# Side-chain changes in a minibinder for integration host factor subunit beta

The target is integration host factor subunit beta from Nitrosomonas europaea: MTKSELISKLAERFPQLLAKDAELVVKIILDAMAKSLSRGERIEIRGFGSFDLNYRPSRVGRNPKSGEKVHVPEKYVPHFKAGKKMRELIDSGPKQHKVLDRVTG

The starting design was a 64-residue minibinder: MTEEEKEEAFEALLEAAEKIFKKLKERGVKKEEVEPLFTFKSNSLGGRVQNLFYLTFKKVYLEE

Predicted starting complex, target first:
């Protein structure tokens, strides 16, 4: 996915934002995320949880089209963990154990 | 991080926000119960991300 596609998705999700404002927001957050995550830090989103990158070392995979061996480069896999407040809010729904339509009783 | 990795992380963050708010809505959690989570107290990275989460929240709850 390209940076341009991310900006478009942001503008689509937030119709009040001008495209230039969406671009600036994406740039600021991307740069700040890269800085924090490169240091091995997680991003605390107050009231919601934390966001970090799990490291995935390089490996050998296969090109599904040709069957050829390919080196899959190392990758940082994003991970969001819901915080206590968010988990409590989700649990305050109709069912504490599972996400279901309604409580019957 | 490469530019591609930054973009993937950002997309994952927005997807996480959307999934969370859709789950809350599907469980019948009213928007008045969700809105107090948004404190808007900080210019930190987490605070900026909270602003994005707020916009996603409004979209999910207003759109449906």
């Amino acid at each position: 996915m390209t940076k341009s596609e991310l900006i478009s998705k942001l503008a689509e999700r937030f119709p009040q934002l001008l495209a230039k404002d969406a671009e600036l927001v994406v740039k600021i957050i991307l740069d700040a995320m890269a800085k924090s995550l490169s240091r091995g830090e997680r991003i605390e989103i107050r009231g919601f949880g934390s966001f970090d990158l799990n490291y995935r070392p390089s490996r050998v995979g296969r090109n599904p089209k040709s069957g050829e061996k390919v080196h899959v480069p190392e990758k940082y896999v994003p991970h969001f963990k819901a915080g206590k407040k968010m988990r409590e809010l989700i649990d305050s729904g109709p069912k504490q154990h599972k996400v279901l339509d309604r409580v019957t009783g | 991080m490469t530019e591609e990795e930054k973009e993937e992380a950002f997309e994952a963050l927005l997807e996480a926000a959307e999934k969370i708010f859709k789950k809350l809505k599907e469980r019948g959690v009213k928007k008045e119960e969700v809105e107090p989570l948004f404190t808007f107290k900080s210019n930190s990275l987490g605070g900026r991300v909270q602003n994005l989460f707020y916009l996603t929240f409004k979209k999910v709850y207003l759109e449906e």

The binder's first and third helices lay across a broad site that included the target's N-terminal helices (Leu6, Ile29, Met33), its strands and an adjoining loop (Ile45, Phe48, Phe51, Phe80), and a later helix (Met86, Leu89, Ile90). All structures and binding outcomes here were computed, not measured. Each trial was compared with the best design up to that point, called the parent sequence.

## Trial 1

Changing threonine 56 to isoleucine, lysine 59 to glutamate and leucine 62 to lysine gave better predicted binding than the starting design. In the binder's third helix, Ile56 reached target Met1, while Glu59 exchanged a contact with target Arg13 for a salt bridge to target Lys9. An acid plausibly suited this basic patch, although Lys62 also put a positive charge near it. All three substitutions were carried forward.

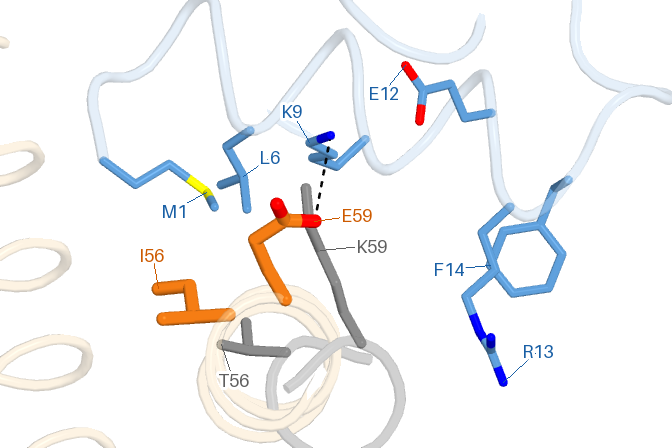
Lysine 59 to glutamate and threonine 56 to isoleucine near target Met1, Lys9 and Arg13, with old side chains gray, new ones orange and target residues blue. Dashes in these pictures mark polar contacts in a single prediction; the discussion ignores those that don't recur across predictions.

## Trial 2

With alanine 16 to tyrosine, phenylalanine 53 to glycine and leucine 55 to isoleucine, predicted binding was impaired. Binder Phe53 had rested against target Ile45 and Phe48, and glycine offered no replacement. That loss, along with glycine's tendency to loosen helices, seemed the likeliest cause, since Tyr16 and Ile55 preserved their predecessors' contacts.

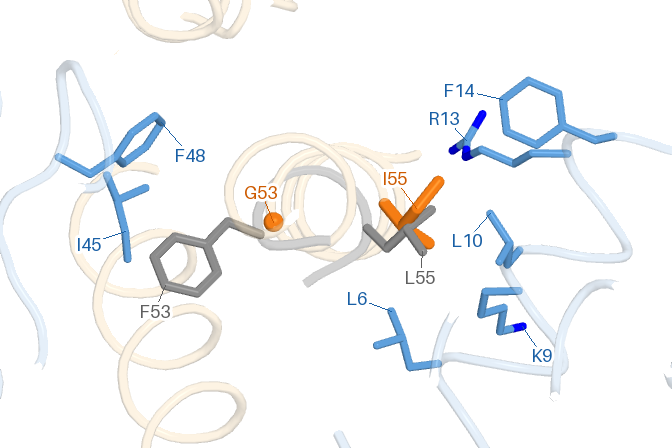
Leucine 55 to isoleucine and phenylalanine 53 to glycine, with target Leu6, Leu10, Ile45 and Phe48.

## Trial 3

The variant with alanine 9 to phenylalanine and isoleucine 20 to phenylalanine was predicted to bind much more weakly. In the binder's first helix, Ala9 had sat against target Phe51, whereas Phe9 met target Leu30, Met33, Leu37 and Pro78. Phe20 retained target Phe80 and Met86. The added bulk may have shifted the helix, as binder residues 1, 10 and 11 each lost a contact.

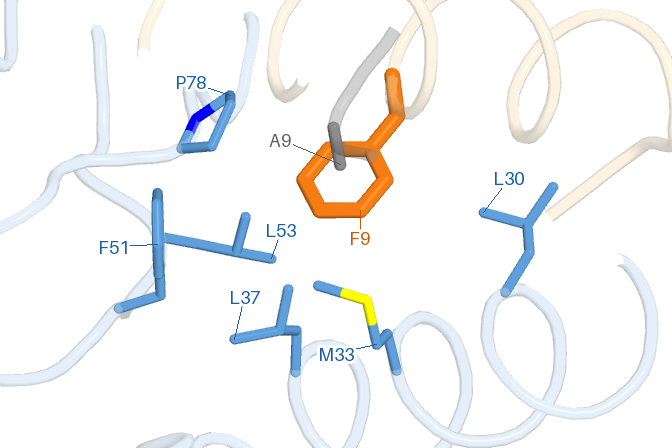
Alanine 9 to phenylalanine among target Leu30, Met33, Leu37, Phe51 and Pro78.

## Trial 4

Introducing leucine 52 to tyrosine and phenylalanine 53 to tyrosine lowered the predicted affinity. Both binder positions kept their partners, and Tyr52 added target Val26. Hydroxyl groups may have been costly to bury against this nonpolar surface, or the larger side chains may have fitted poorly.

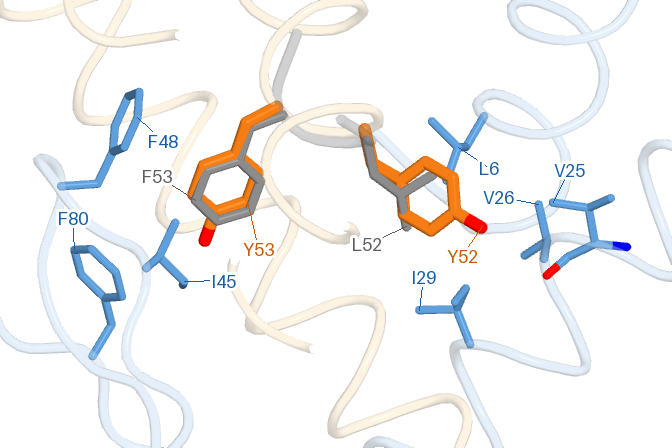
Leucine 52 and phenylalanine 53 to tyrosine, with target Leu6, Val26, Ile29, Ile45 and Phe48.

## Trial 5

Relative to the parent sequence, the variant with glutamate 11 to proline, valine 29 to isoleucine and glutamate 33 to isoleucine was predicted to bind worse. Binder Glu11 had touched target Thr2 and hydrogen-bonded to the backbone of target Lys3. Proline did neither and may have distorted the first helix. Binder Ile29 only grazed target Leu89, where valine had packed, and Ile33 found no lasting partner.

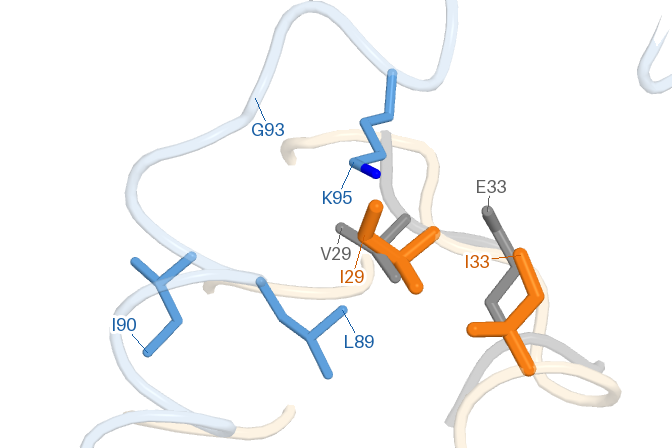
Valine 29 and glutamate 33 to isoleucine, near target Leu89 and Ile90.

## Trial 6

Substituting leucine 45 to asparagine, leucine 52 to alanine and tyrosine 54 to histidine gave far worse modelled binding. The binder could not be placed reliably, so the new contacts were unknown. The two leucines had covered target Ala32, Met33, Ile43, Leu6 and Ile29, and Tyr54 had met target Arg13. Losing so much of the third helix's nonpolar face was a plausible cause.

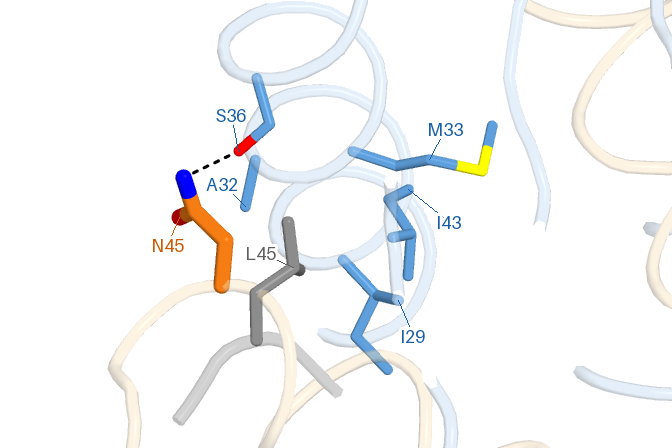
The site of leucine 45 to asparagine, beside target Ala32, Met33 and Ile43.

## Trial 7

With phenylalanine 10 to tyrosine and lysine 23 to aspartate, predicted binding was severely impaired. Binder Phe10 had touched target Lys3, Leu6, Val26, Leu30 and Met33, but tyrosine kept only Leu30. Asp23 moved from target Ile90 to Val99, and binder Lys6 lost its salt bridge to target Asp31. Tyrosine may have given up packing without a compensating interaction, though either substitution could have been responsible.

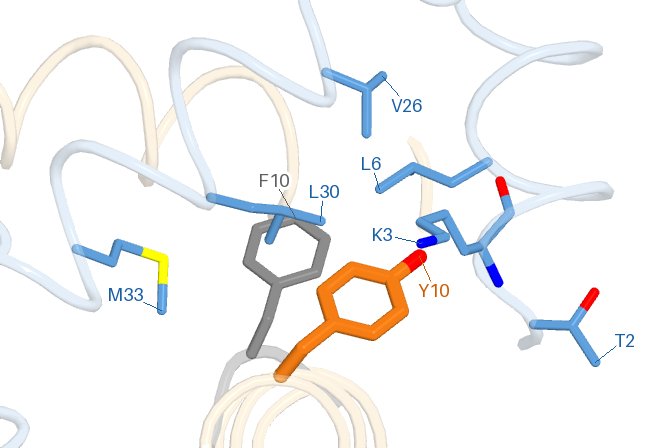
Phenylalanine 10 to tyrosine, with target Lys3, Leu6, Val26, Leu30 and Met33.

## Trial 8

The variant with leucine 14 to valine and leucine 24 to valine was expected to bind more weakly. Binder Val14 touched target Met1 instead of Leu6, and Val24 kept target Ile90 but lost Met86 and Leu89. Valine's shorter reach and lower helix propensity could both have contributed.

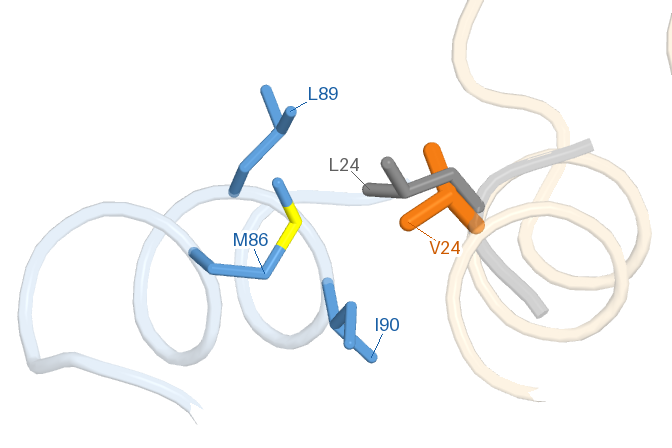
Leucine 24 to valine beside target Met86, Leu89 and Ile90.

## Trial 9

Introducing leucine 13 to tryptophan and valine 34 to leucine sharply lowered the predicted affinity. Binder Trp13 retained target Met33 and Phe51 but lost Phe80, and its neighbors at 10, 11 and 14 lost contacts too, suggesting that the ring was too large. Binder Leu34, in the second helix, only brushed target Met86 and Leu89.

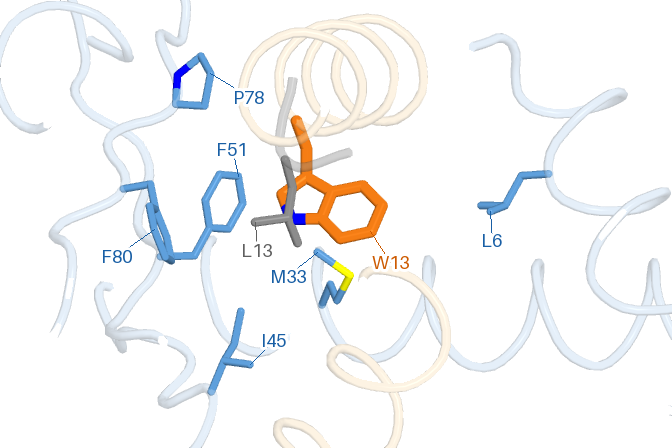
Leucine 13 to tryptophan among target Met33, Phe51 and Phe80.

## Trial 10

Against the parent sequence, the variant with glutamate 11 to lysine, isoleucine 20 to leucine and valine 49 to lysine was expected to bind far worse. Binder Lys11 lost the hold on target Thr2 and Lys3, while Leu20 kept isoleucine's partners. Binder Lys49 left target Met33 and Ile45 for Ile43 and a hydrogen bond to the Glu44 backbone. A charge there probably suited the nonpolar patch poorly.

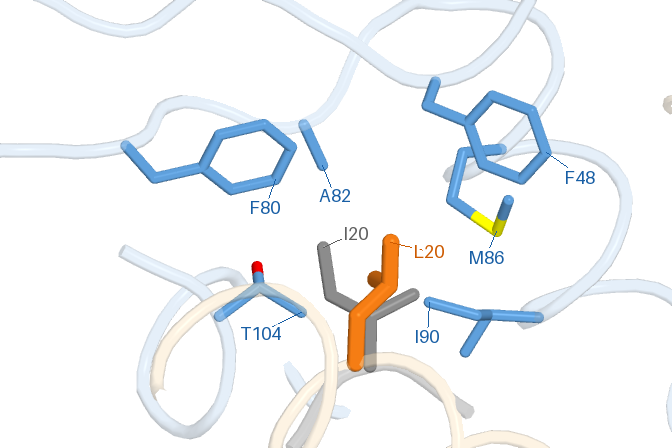
Isoleucine 20 to leucine, with target Phe48, Phe80 and Met86.

## Trial 11

Changing isoleucine 20 to leucine, leucine 24 to alanine and arginine 27 to lysine gave predicted binding about equal to that of the parent sequence. Binder Ala24 lost target Met86 and Leu89, but Leu20 added target Phe48. Lys27 traded a hydrogen bond to the target's Ile90 backbone for packing against Ile90 and Pro94. Gains and losses may have cancelled, and the parent sequence was retained.

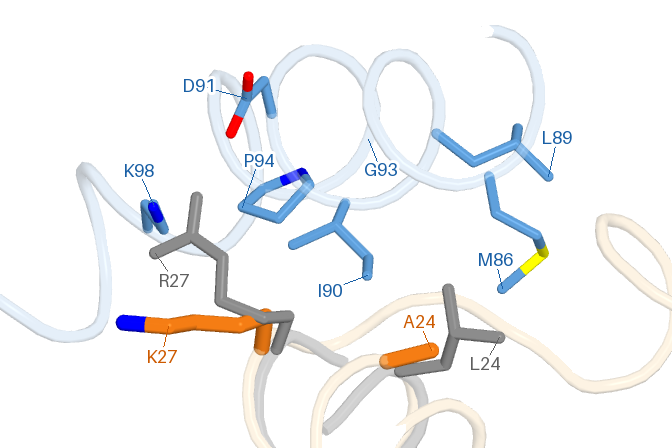
Arginine 27 to lysine and leucine 24 to alanine, near target Met86, Leu89, Ile90 and Pro94.

## Trial 12

With glutamate 11 to methionine and tyrosine 54 to serine, predicted binding was impaired. Binder Met11 touched target Met1 but gave up the hydrogen bond to the target's Lys3 backbone, and Ser54 no longer reached target Arg13. All three replacements for Glu11 had now lost that bond and fared worse, though always alongside other substitutions.

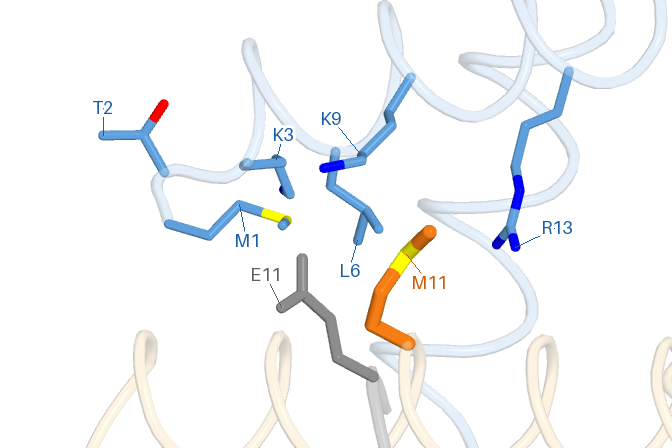
Glutamate 11 to methionine near target Met1, Thr2 and Lys3.

## Trial 13

The variant with valine 49 to isoleucine and leucine 55 to isoleucine was predicted to bind more strongly. Binder Ile49 kept target Ile45 but lost Met33, while Ile55 added target Lys9 to Leu6, Leu10 and Arg13. These modest shifts did not clearly explain the gain. Both substitutions were carried forward, and Ile55's presence here suggested that it had not been the problem in trial 2.

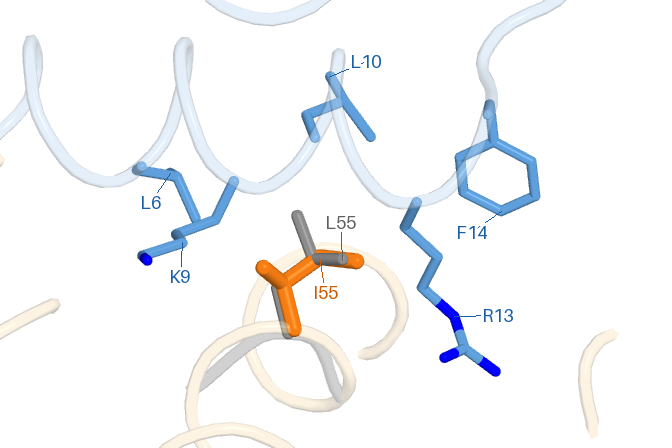
Leucine 55 to isoleucine, with target Leu6, Lys9, Leu10 and Arg13.

## Trial 14

Introducing lysine 23 to alanine and leucine 52 to phenylalanine lowered the predicted affinity. Binder Ala23 lost target Ile90. Phe52 added target Leu10, Val25 and Val26, but, as with tyrosine at this position, wider contact came without a better result. A ring may have crowded the site, or the loss at position 23 may have dominated.

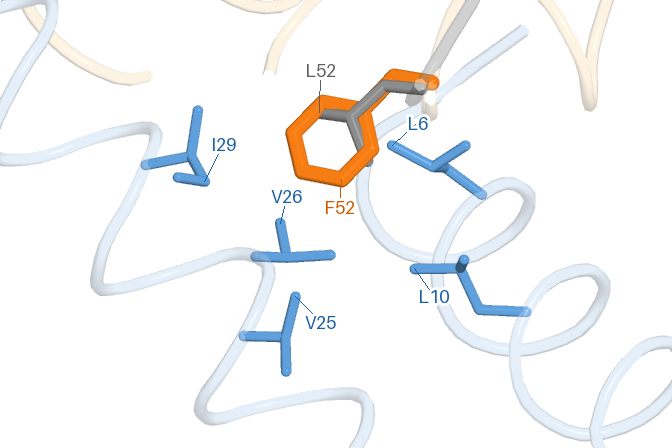
Leucine 52 to phenylalanine among target Leu6, Leu10, Val25, Val26 and Ile29.

## Trial 15

Relative to the parent sequence, the variant with phenylalanine 10 to glutamate and glutamate 18 to lysine was predicted to bind better. Binder Glu10 gave up most of the ring's packing and lay near target Asp31, but kept target Leu30 and formed a salt bridge with target Lys3. That charge pairing, unavailable to tyrosine in trial 7, may have compensated. Binder Lys18 lost a hydrogen bond to the target's Met1 backbone, so the contacts explained the gain only partly. Both substitutions were carried forward.

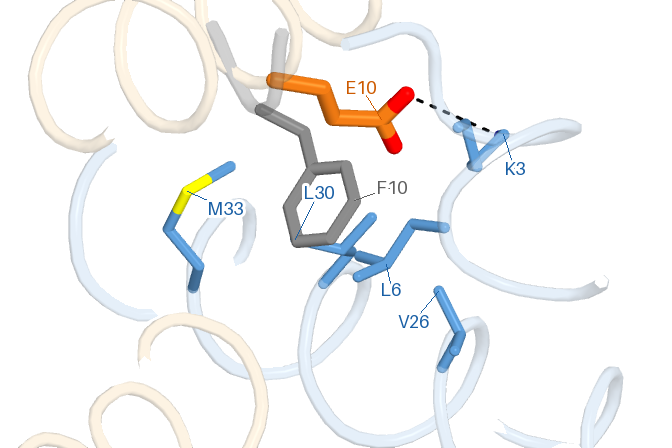
Phenylalanine 10 to glutamate, with target Lys3, Leu6, Val26, Leu30 and Met33.

## Trial 16

Changing leucine 24 to alanine and arginine 27 to lysine gave worse computed binding than the parent sequence. Binder Ala24 only skimmed target Met86 and Ile90. Arg27 had by now engaged target Gly93, Lys95 and Gln96, whereas lysine touched just Ile90. The pair had been tolerated in trial 11, perhaps because of Leu20 or because that parent sequence differed.

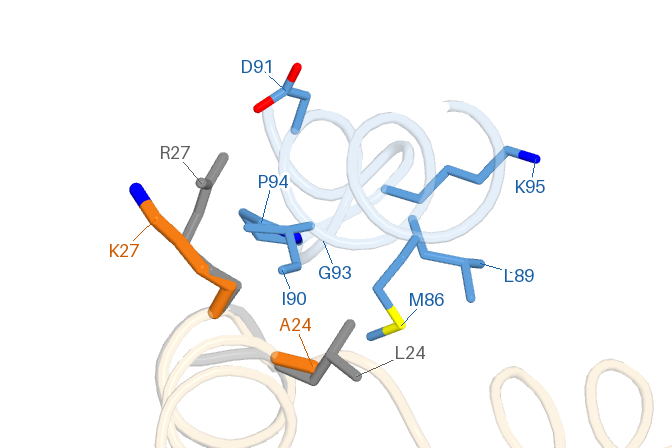
Arginine 27 to lysine and leucine 24 to alanine, near target Met86, Ile90, Gly93 and Lys95.

## What the predictions favor

The best design came from trial 15 and was predicted, with a confidently modelled interface, to bind far better than the start: MTEEEKEEAEEALLEAAKKIFKKLKERGVKKEEVEPLFTFKSNSLGGRIQNLFYIIFKEVYKEE

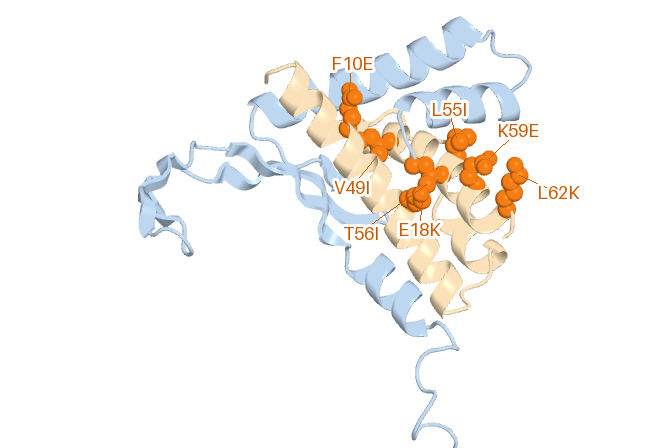
The final complex, with the target pale blue, the binder pale orange and side chains that differ from the start as orange spheres.

Substitutions always came in groups, so single-position preferences remain inferences. The predictions favor a closely fitted nonpolar core. On the binder's third helix, Leu45, Ile49, Leu52, Phe53 and Ile55 covered target Leu6, Leu10, Ile29, Met33, Ile45 and Phe48. On the first, a small Ala9 and aliphatic Leu13, Ile20 and Leu24 met target Phe51, Phe80 and the helix bearing Met86 and Ile90.

Near the target's N-terminus, the predictions favor acids: binder Glu10 paired with target Lys3, Glu59 paired with target Lys9, and Glu11 left in place. They also favor keeping long side chains at binder positions 23 and 27. They argue against bulky rings at binder positions 9, 13 and 52, tyrosine at 10, lysine at 49, and small or polar replacements at 45, 52 and 53.